# Fitting a nanobody to a cupin domain

How does a binder grip a surface that is both oily and charged? The site on this ChrR-like cupin domain-containing protein mixes hydrophobic side chains, which favor burial, with glutamates and an arginine, which need polar partners when water is displaced.

The target: MAKLYRLVSFLTLVAPTAGAEHGGMSETLEGPETPGYTWSELATAPSRALFPGIRLRPLWVGDNGASAQVVEIDPGACWEGIDVHEPGPEEVYVVSGTFNDGARDYPAGTFIHAPAGSWHVPQSRTGCVLFVFYPEG

The starting nanobody: QVQLVESGGGLVQAGDSLRLSCAASGRTISYYTLGWFRQAPGKERERVASISGSSQYIDYADSVKGRFTISRDNAKRTLYLQMNTLKPEDTAVYYCAAQLGFRPYYWGQGTQVTVSS

A model of the two together, with the target as the first chain:
């Protein structure tokens, strides 16, 4: 959470405007000017190393400790010890490559719900990119 | 929930040594990567050192390599920072930090270290 990601969000320098009011096209529906929205682009999110070959890019930190981040695991990298899921579950989507939890492979496009109190050993033989969400911290 | 309490800060002179401690309570501490961060007035908080659960992976900021040593005692649930050859630029509030999984850090309250010339 304490990374610069939120503070380095050059993405907030440009306020979007409502849709066009003119022209020979259909009117566009107006949406809010993003009141209360925050956003992050992965390409500009700074990365932080956790272990050799394992990095995270924080995207968002919400209320009550919820958070979202992208995790990059290089080929052959492996978590030291175990990754325990507490206080809440860990939601994982495999963005690219193949994720291994110490027991099985999950190809890109897989969603994994890891219930609170469970654990695994994050690793990848060939490398992977994960989206990781902690809805309850 | 881990709770972190730093101690051992104080006022020292350049060249002195100081040892910081961080008591951790709550869960089994060996699951956490632990670290020390510091923040000088008007500056951003910066990483000083980190140490993995088994102490297998240890990393230091370039500015402290060779002078500071991070260590942990999992049985005592304690993280340490031995700071040798202190310099005025080491003056900061020092924070203990803990990371479980890919979560944001949990932070202690901080302890002040002041190094006078």
């Amino acid at each position: 959470m304490a990374k610069l990601y939120r503070l380095v969000s050059f993405l907030t320098l440009v306020a979007p405007t409502a849709g066009a009011e003119h022209g020979g096209m259909s009117e566009t529906l107006e949406g809010p000017e993003t009141p209360g929205y925050t956003w992050s682009e992965l390409a500009t999110a700074p990365s932080r190393a956790l272990f050799p070959g394992i990095r995270l890019r924080p995207l968002w930190v919400g209320d009550n400790g919820a958070s979202a981040q992208v995790v990059e695991i290089d080929p052959g990298a492996c978590w030291e010890g175990i990754d325990v899921h507490e206080p809440g579950p860990e939601e994982v989507y495999v963005v690219s490559g193949t994720f291994n939890d110490g027991a099985r492979d999950y190809p890109a496009g897989t969603f994994i719900h890891a219930p609170a109190g469970s654990w695994h050993v994050p690793q990848s033989r060939t490398g992977c990119v994960l989206f990781v969400f902690y809805p309850e911290g | 929930q881990v709770q972190l309490v730093e101690s051992g800060g104080g006022l020292v002179q350049a060249g002195d040594s100081l040892r910081l401690s961080c008591a951790a309570s709550g869960r089994t501490i060996s699951y956490y990567t632990l670290g020390w961060f510091r923040q000088a007035p008007g500056k951003e908080r910066e990483r000083v050192a980190s140490i993995s659960g088994s102490s297998q992976y240890i990393d230091y900021a370039d500015s402290v390599k060779g002078r500071f040593t991070i260590s942990r005692d999992n049985a005592k649930r304690t993280l340490y920072l031995q700071m040798n050859t202190l310099k005025p630029e080491d003056t900061a509030v020092y924070y203990c930090a803990a990371q479980l999984g890919f979560r944001p850090y949990y932070w202690g309250q901080g302890t002040q270290v002041t190094v006078s010339s």

Numbering is sequential along each chain, not by an antibody scheme. All structures and binding outcomes here are computed, not measured. Each trial modifies the incumbent, the best design so far, and is compared with it.

## Tyr105Pro

The binder's Tyr105, in the CDR3 loop, lies against target Arg48 and hydrogen-bonds to it. Is predicted binding better after Tyr105Pro?

No, it's worse. Proline makes no lasting contact, and binder Gln99 also loses its hydrogen bond to Arg48. The tyrosine probably helps hold that arginine in place.

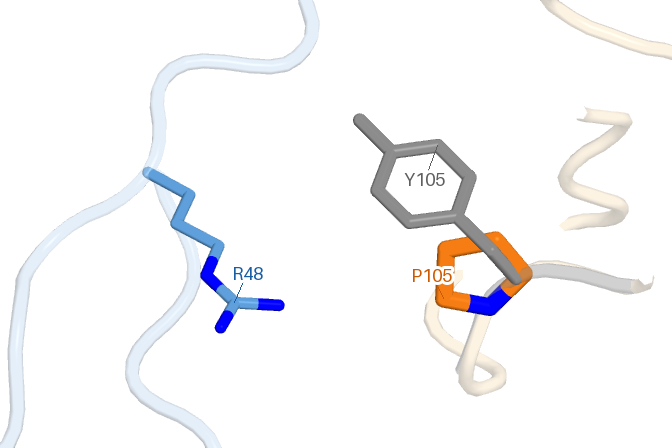
Tyr105Pro beside target Arg48, with the old side chain gray, the new one orange and target residues blue. Each close-up shows one of several predicted models, with close polar atoms joined by dashes; a bond that most other predictions lack is treated as absent in the text.

## Phe102Met

Phe102 of CDR3 nestles among target Leu50, Val71, Trp79, Pro122, Val132 and Tyr134. Where does Phe102Met stand in predicted binding?

Far behind the incumbent, with no reliable binding pose. Methionine is hydrophobic too, so this pocket seems to need the shape of a flat, rigid ring.

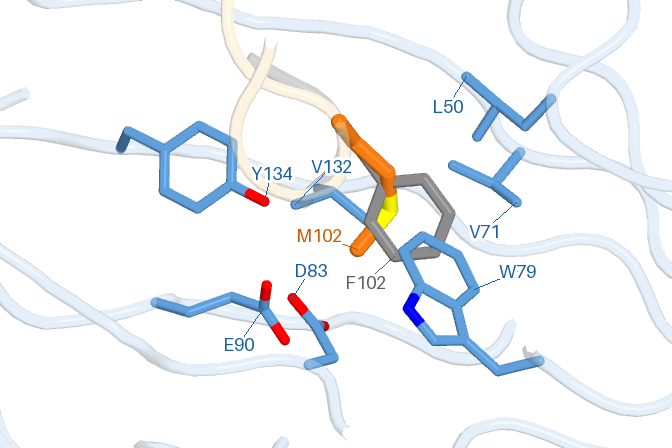
Phe102Met among target residues including Leu50, Trp79 and Tyr134.

## Thr33Asn

In CDR1, Thr33 only grazes target Phe51. True or false: Thr33Asn is predicted to favor binding.

False; it is about unaffected, and the incumbent stays. Asparagine rests against Phe51 and hydrogen-bonds to the target's Leu50 backbone, perhaps just repaying the cost of taking its amide out of water.

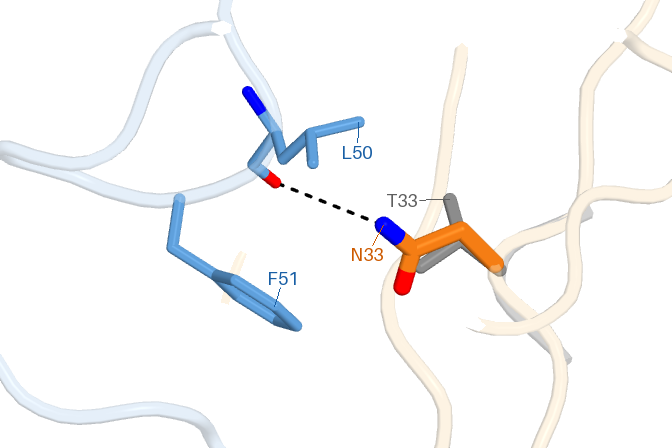
Thr33Asn beside target Leu50 and Phe51.

## Gly101Tyr + Phe102Arg

CDR3's Gly101 brushes target Leu50, Trp79, Asp83 and Tyr134, while Phe102 fills the hydrophobic pocket. Is modelled binding worse or better with both replaced?

Much worse, and no convincing pose emerges. Burying arginine's charge is likely costly, and tyrosine may not fit where glycine does. Either could be responsible.

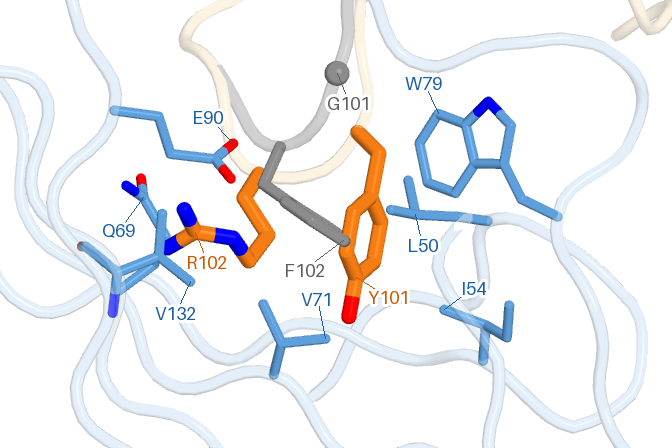
Gly101Tyr + Phe102Arg laid onto the earlier pose, near target Leu50, Val71 and Trp79.

## Tyr57Arg

Tyr57 of CDR2 leans on target Phe51, Pro52 and Glu80. Which way does predicted affinity move with Tyr57Arg?

Sharply downward, leaving the pose uncertain. Arginine could in principle pair with Glu80, but the ring's fit against Phe51 and Pro52 apparently matters more.

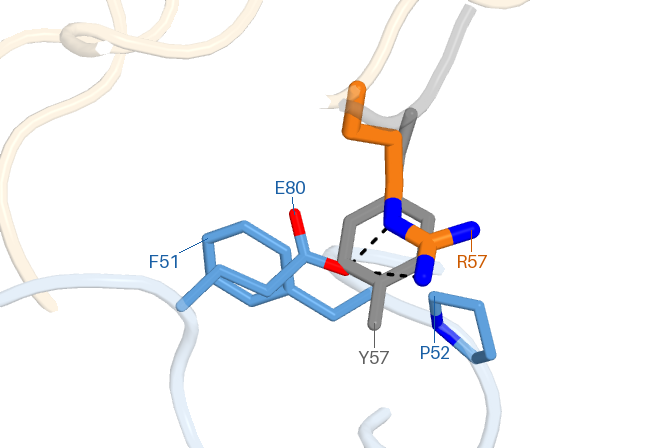
Tyr57Arg beside target Phe51, Pro52 and Glu80.

## Leu100Val

CDR3's Leu100 presses against target Glu86. Does Leu100Val give the target a stronger predicted partner?

Yes, and this variant becomes the incumbent. Valine hardly reaches Glu86, and binder Arg27 stops packing there, but binder Arg103 gains backbone-mediated hydrogen bonds with target Arg48 and Gly137. The shorter, branched side chain may let the loop settle more closely.

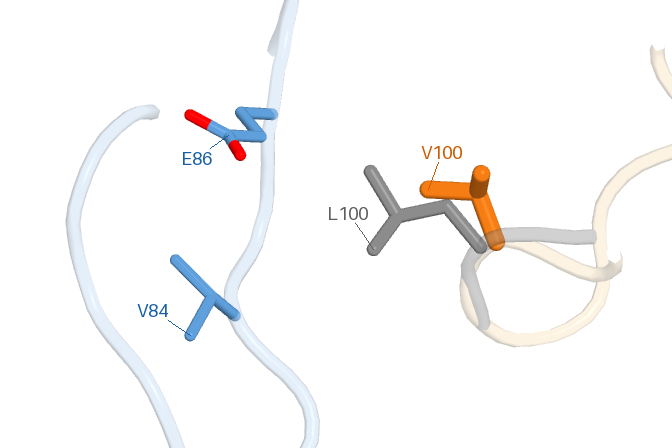
Leu100Val near target Val84 and Glu86.

## Ser55Gly + Gln56Arg

In the incumbent, CDR2's Ser55 and Gln56 only skim target Glu80. Is predicted binding better after this pair?

No, it's essentially unchanged, and neither substitution is kept. Both new residues remain at the fringe of Glu80, and the arginine forms no salt bridge.

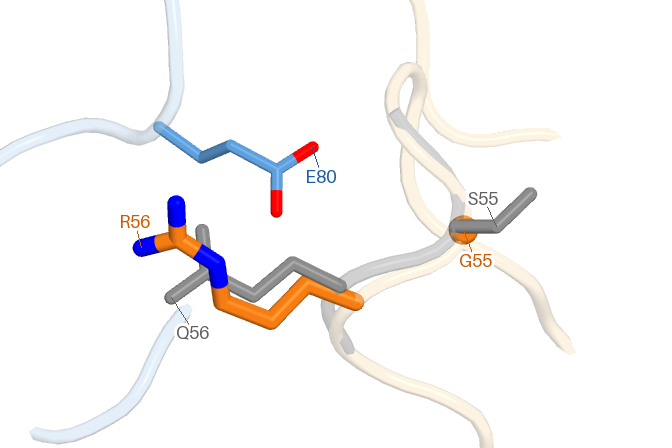
Ser55Gly + Gln56Arg near target Glu80.

## Tyr105Leu

The binder's Tyr105 still offers target Arg48 a ring and a hydrogen bond. Where does Tyr105Leu stand in modelled binding?

Far behind, without a dependable pose. Like proline, leucine lacks both the aromatic face and the hydroxyl, suggesting that hydrophobicity alone does not satisfy Arg48.

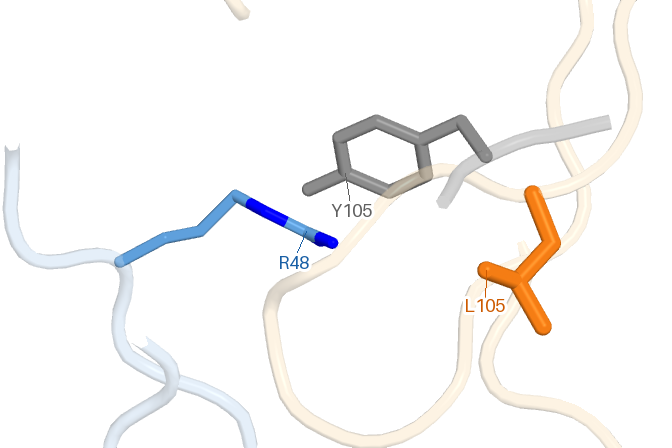
Tyr105Leu laid onto the earlier pose, beside target Arg48.

## Thr28Asn + Gln56Arg

CDR1's Thr28 touches target Val84 and hydrogen-bonds to Glu86, while CDR2's Gln56 sits at the edge of Glu80. True or false: this pair is predicted to favor binding.

True, and both substitutions join Val100 in the incumbent. Asn28 keeps threonine's contacts and also packs against Glu86, while Arg56 stays peripheral. That points toward Asn28, though neither substitution is tested alone.

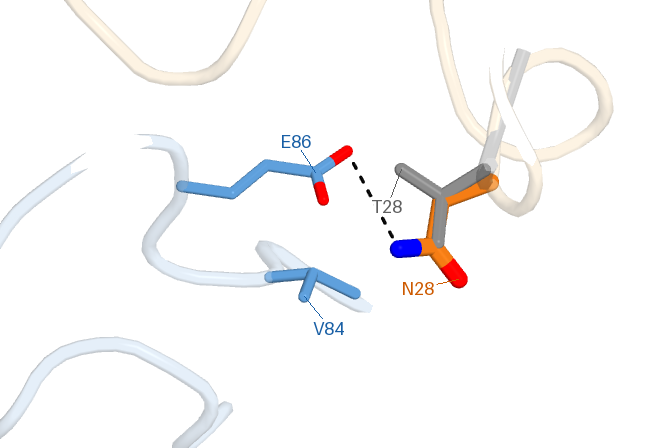
Thr28Asn beside target Val84 and Glu86.

## Ser52Lys + Val100Met

CDR2's Ser52 hydrogen-bonds to target Glu80, and CDR3's Val100 lightly touches Glu86. Is predicted binding worse or better with these substitutions?

Much worse, with no well-defined pose. Lysine may be too long for serine's close approach to Glu80, or methionine may crowd CDR3; the pair cannot tell us which.

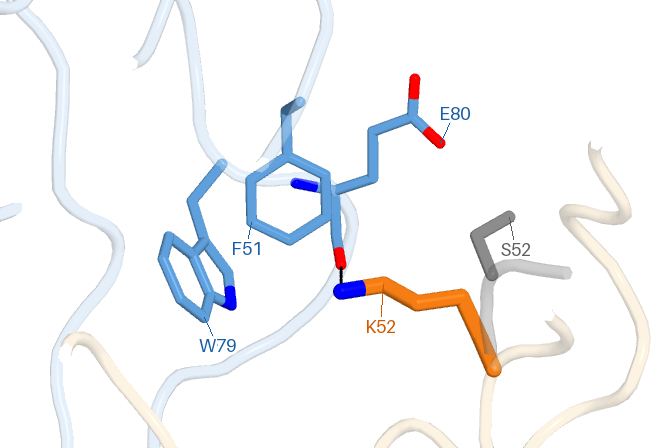
Ser52Lys near target Phe51, Trp79 and Glu80.

## Val100Tyr + Arg103Tyr

In CDR3, Val100 grazes target Glu86. Arg103 lies against target Tyr134 and Gly137, hydrogen-bonds to the Glu86 and Gly137 backbones, and makes a backbone hydrogen bond with Arg48. Which way does predicted affinity move with tyrosine at both positions?

Steeply downward, and the pose becomes unreliable. Tyrosine probably cannot reproduce arginine's hydrogen bonds, and a ring at position 100 may add crowding.

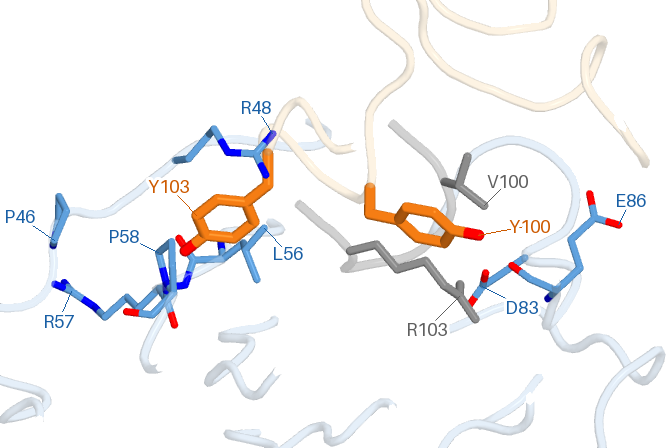
Val100Tyr + Arg103Tyr laid onto the earlier pose, near target Arg48, Asp83 and Glu86.

## Tyr57Lys

The binder's Tyr57 still covers target Phe51, Pro52 and Glu80. Does Tyr57Lys make a stronger predicted partner?

No, a far weaker one, with no trustworthy pose. As with arginine, a flexible cation seems a poor substitute for the ring.

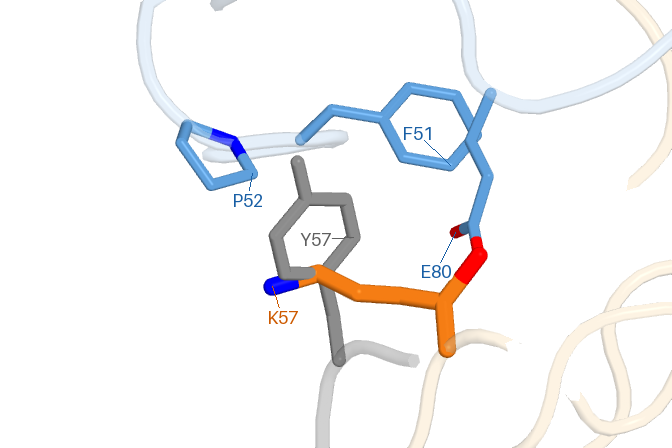
Tyr57Lys beside target Phe51, Pro52 and Glu80.

## Ser54Asn + Tyr57Asn

CDR2's Ser54 hydrogen-bonds to target Glu80 through both side chain and backbone, and Tyr57 rests on Phe51, Pro52 and Glu80. Is modelled binding better with asparagine at both?

No, it's worse. Both asparagines make only glancing contact, and binder Gly53 loses its backbone hydrogen bond to Glu80. The loop's grip appears to loosen, through either substitution or both.

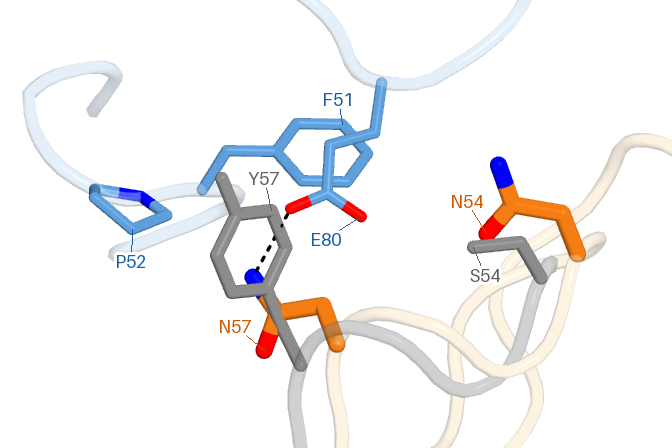
Ser54Asn + Tyr57Asn near target Phe51, Pro52 and Glu80.

## Arg103Gly

The binder's Arg103 links target Arg48, Glu86, Tyr134 and Gly137. Where does Arg103Gly stand in predicted binding?

Far behind. Of those contacts, only the backbone hydrogen bond with Arg48 survives, and a new contact between binder Phe102 and target Glu90 does not compensate. Arginine's long reach and hydrogen-bond donors are the likely loss.

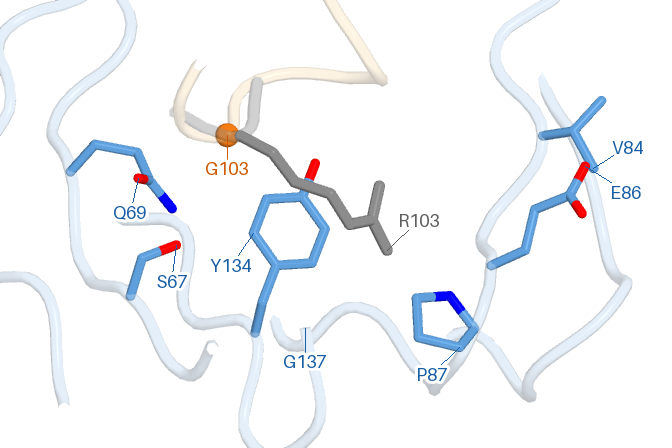
Arg103Gly near target Glu86, Tyr134 and Gly137.

## Tyr31Gly + Gly53Gln

CDR1's Tyr31 lies on target Ile82 and Val84, and CDR2's Gly53 makes a backbone hydrogen bond to Glu80. True or false: this pair is predicted to favor binding.

False; it strongly disfavors it. Gln53 adds contacts with Glu80, and binder Arg27 gains a salt bridge to Glu86. But Gly31 has no stable contact, and binder Asn28 lets go of Val84 and Glu86. Losing the ring plausibly unseats CDR1, though glutamine may share the blame.

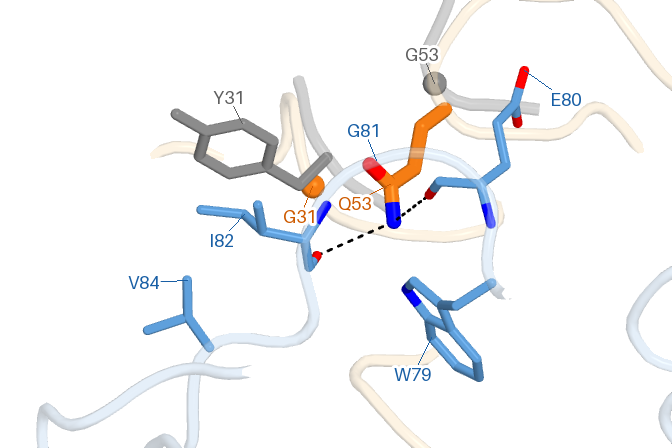
Tyr31Gly + Gly53Gln near target Glu80, Ile82 and Val84.

## What this target wants

The best design carries Thr28Asn + Gln56Arg + Leu100Val and is predicted to bind far better than the start, with a confidently modelled interface.

Its sequence: QVQLVESGGGLVQAGDSLRLSCAASGRNISYYTLGWFRQAPGKERERVASISGSSRYIDYADSVKGRFTISRDNAKRTLYLQMNTLKPEDTAVYYCAAQVGFRPYYWGQGTQVTVSS

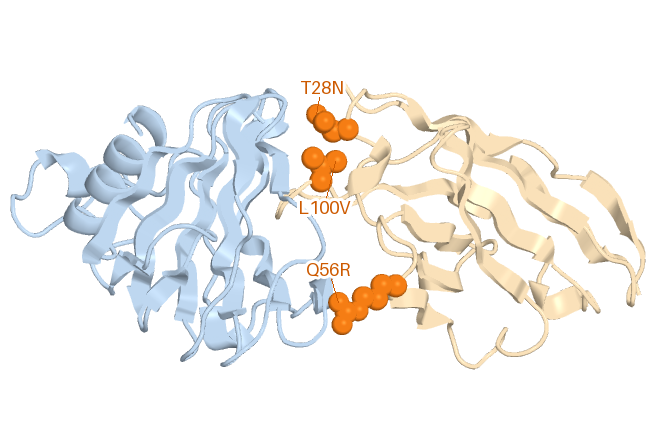
The final complex, with the target pale blue, the binder pale orange and the substituted side chains as orange spheres.

The predictions favor aromatic residues on the binder: Phe102 in the hydrophobic pocket, Tyr57 on target Phe51 and Pro52, Tyr105 against target Arg48 and, less certainly, Tyr31 on target Ile82 and Val84. They also favor Arg103 reaching the target backbone at Glu86 and Gly137, and compact valine over leucine at position 100.

Paired substitutions give softer support for Asn28 beside target Glu86 and for the small Ser52, Gly53 and Ser54 around target Glu80. Binder positions 33, 55 and 56 appear more tolerant.

The predictions argue against trading the rings for flexible chains, stripping away Arg103, or adding positive charge just because a glutamate is near. On this surface, a close fit seems to count for more than opposite charges alone.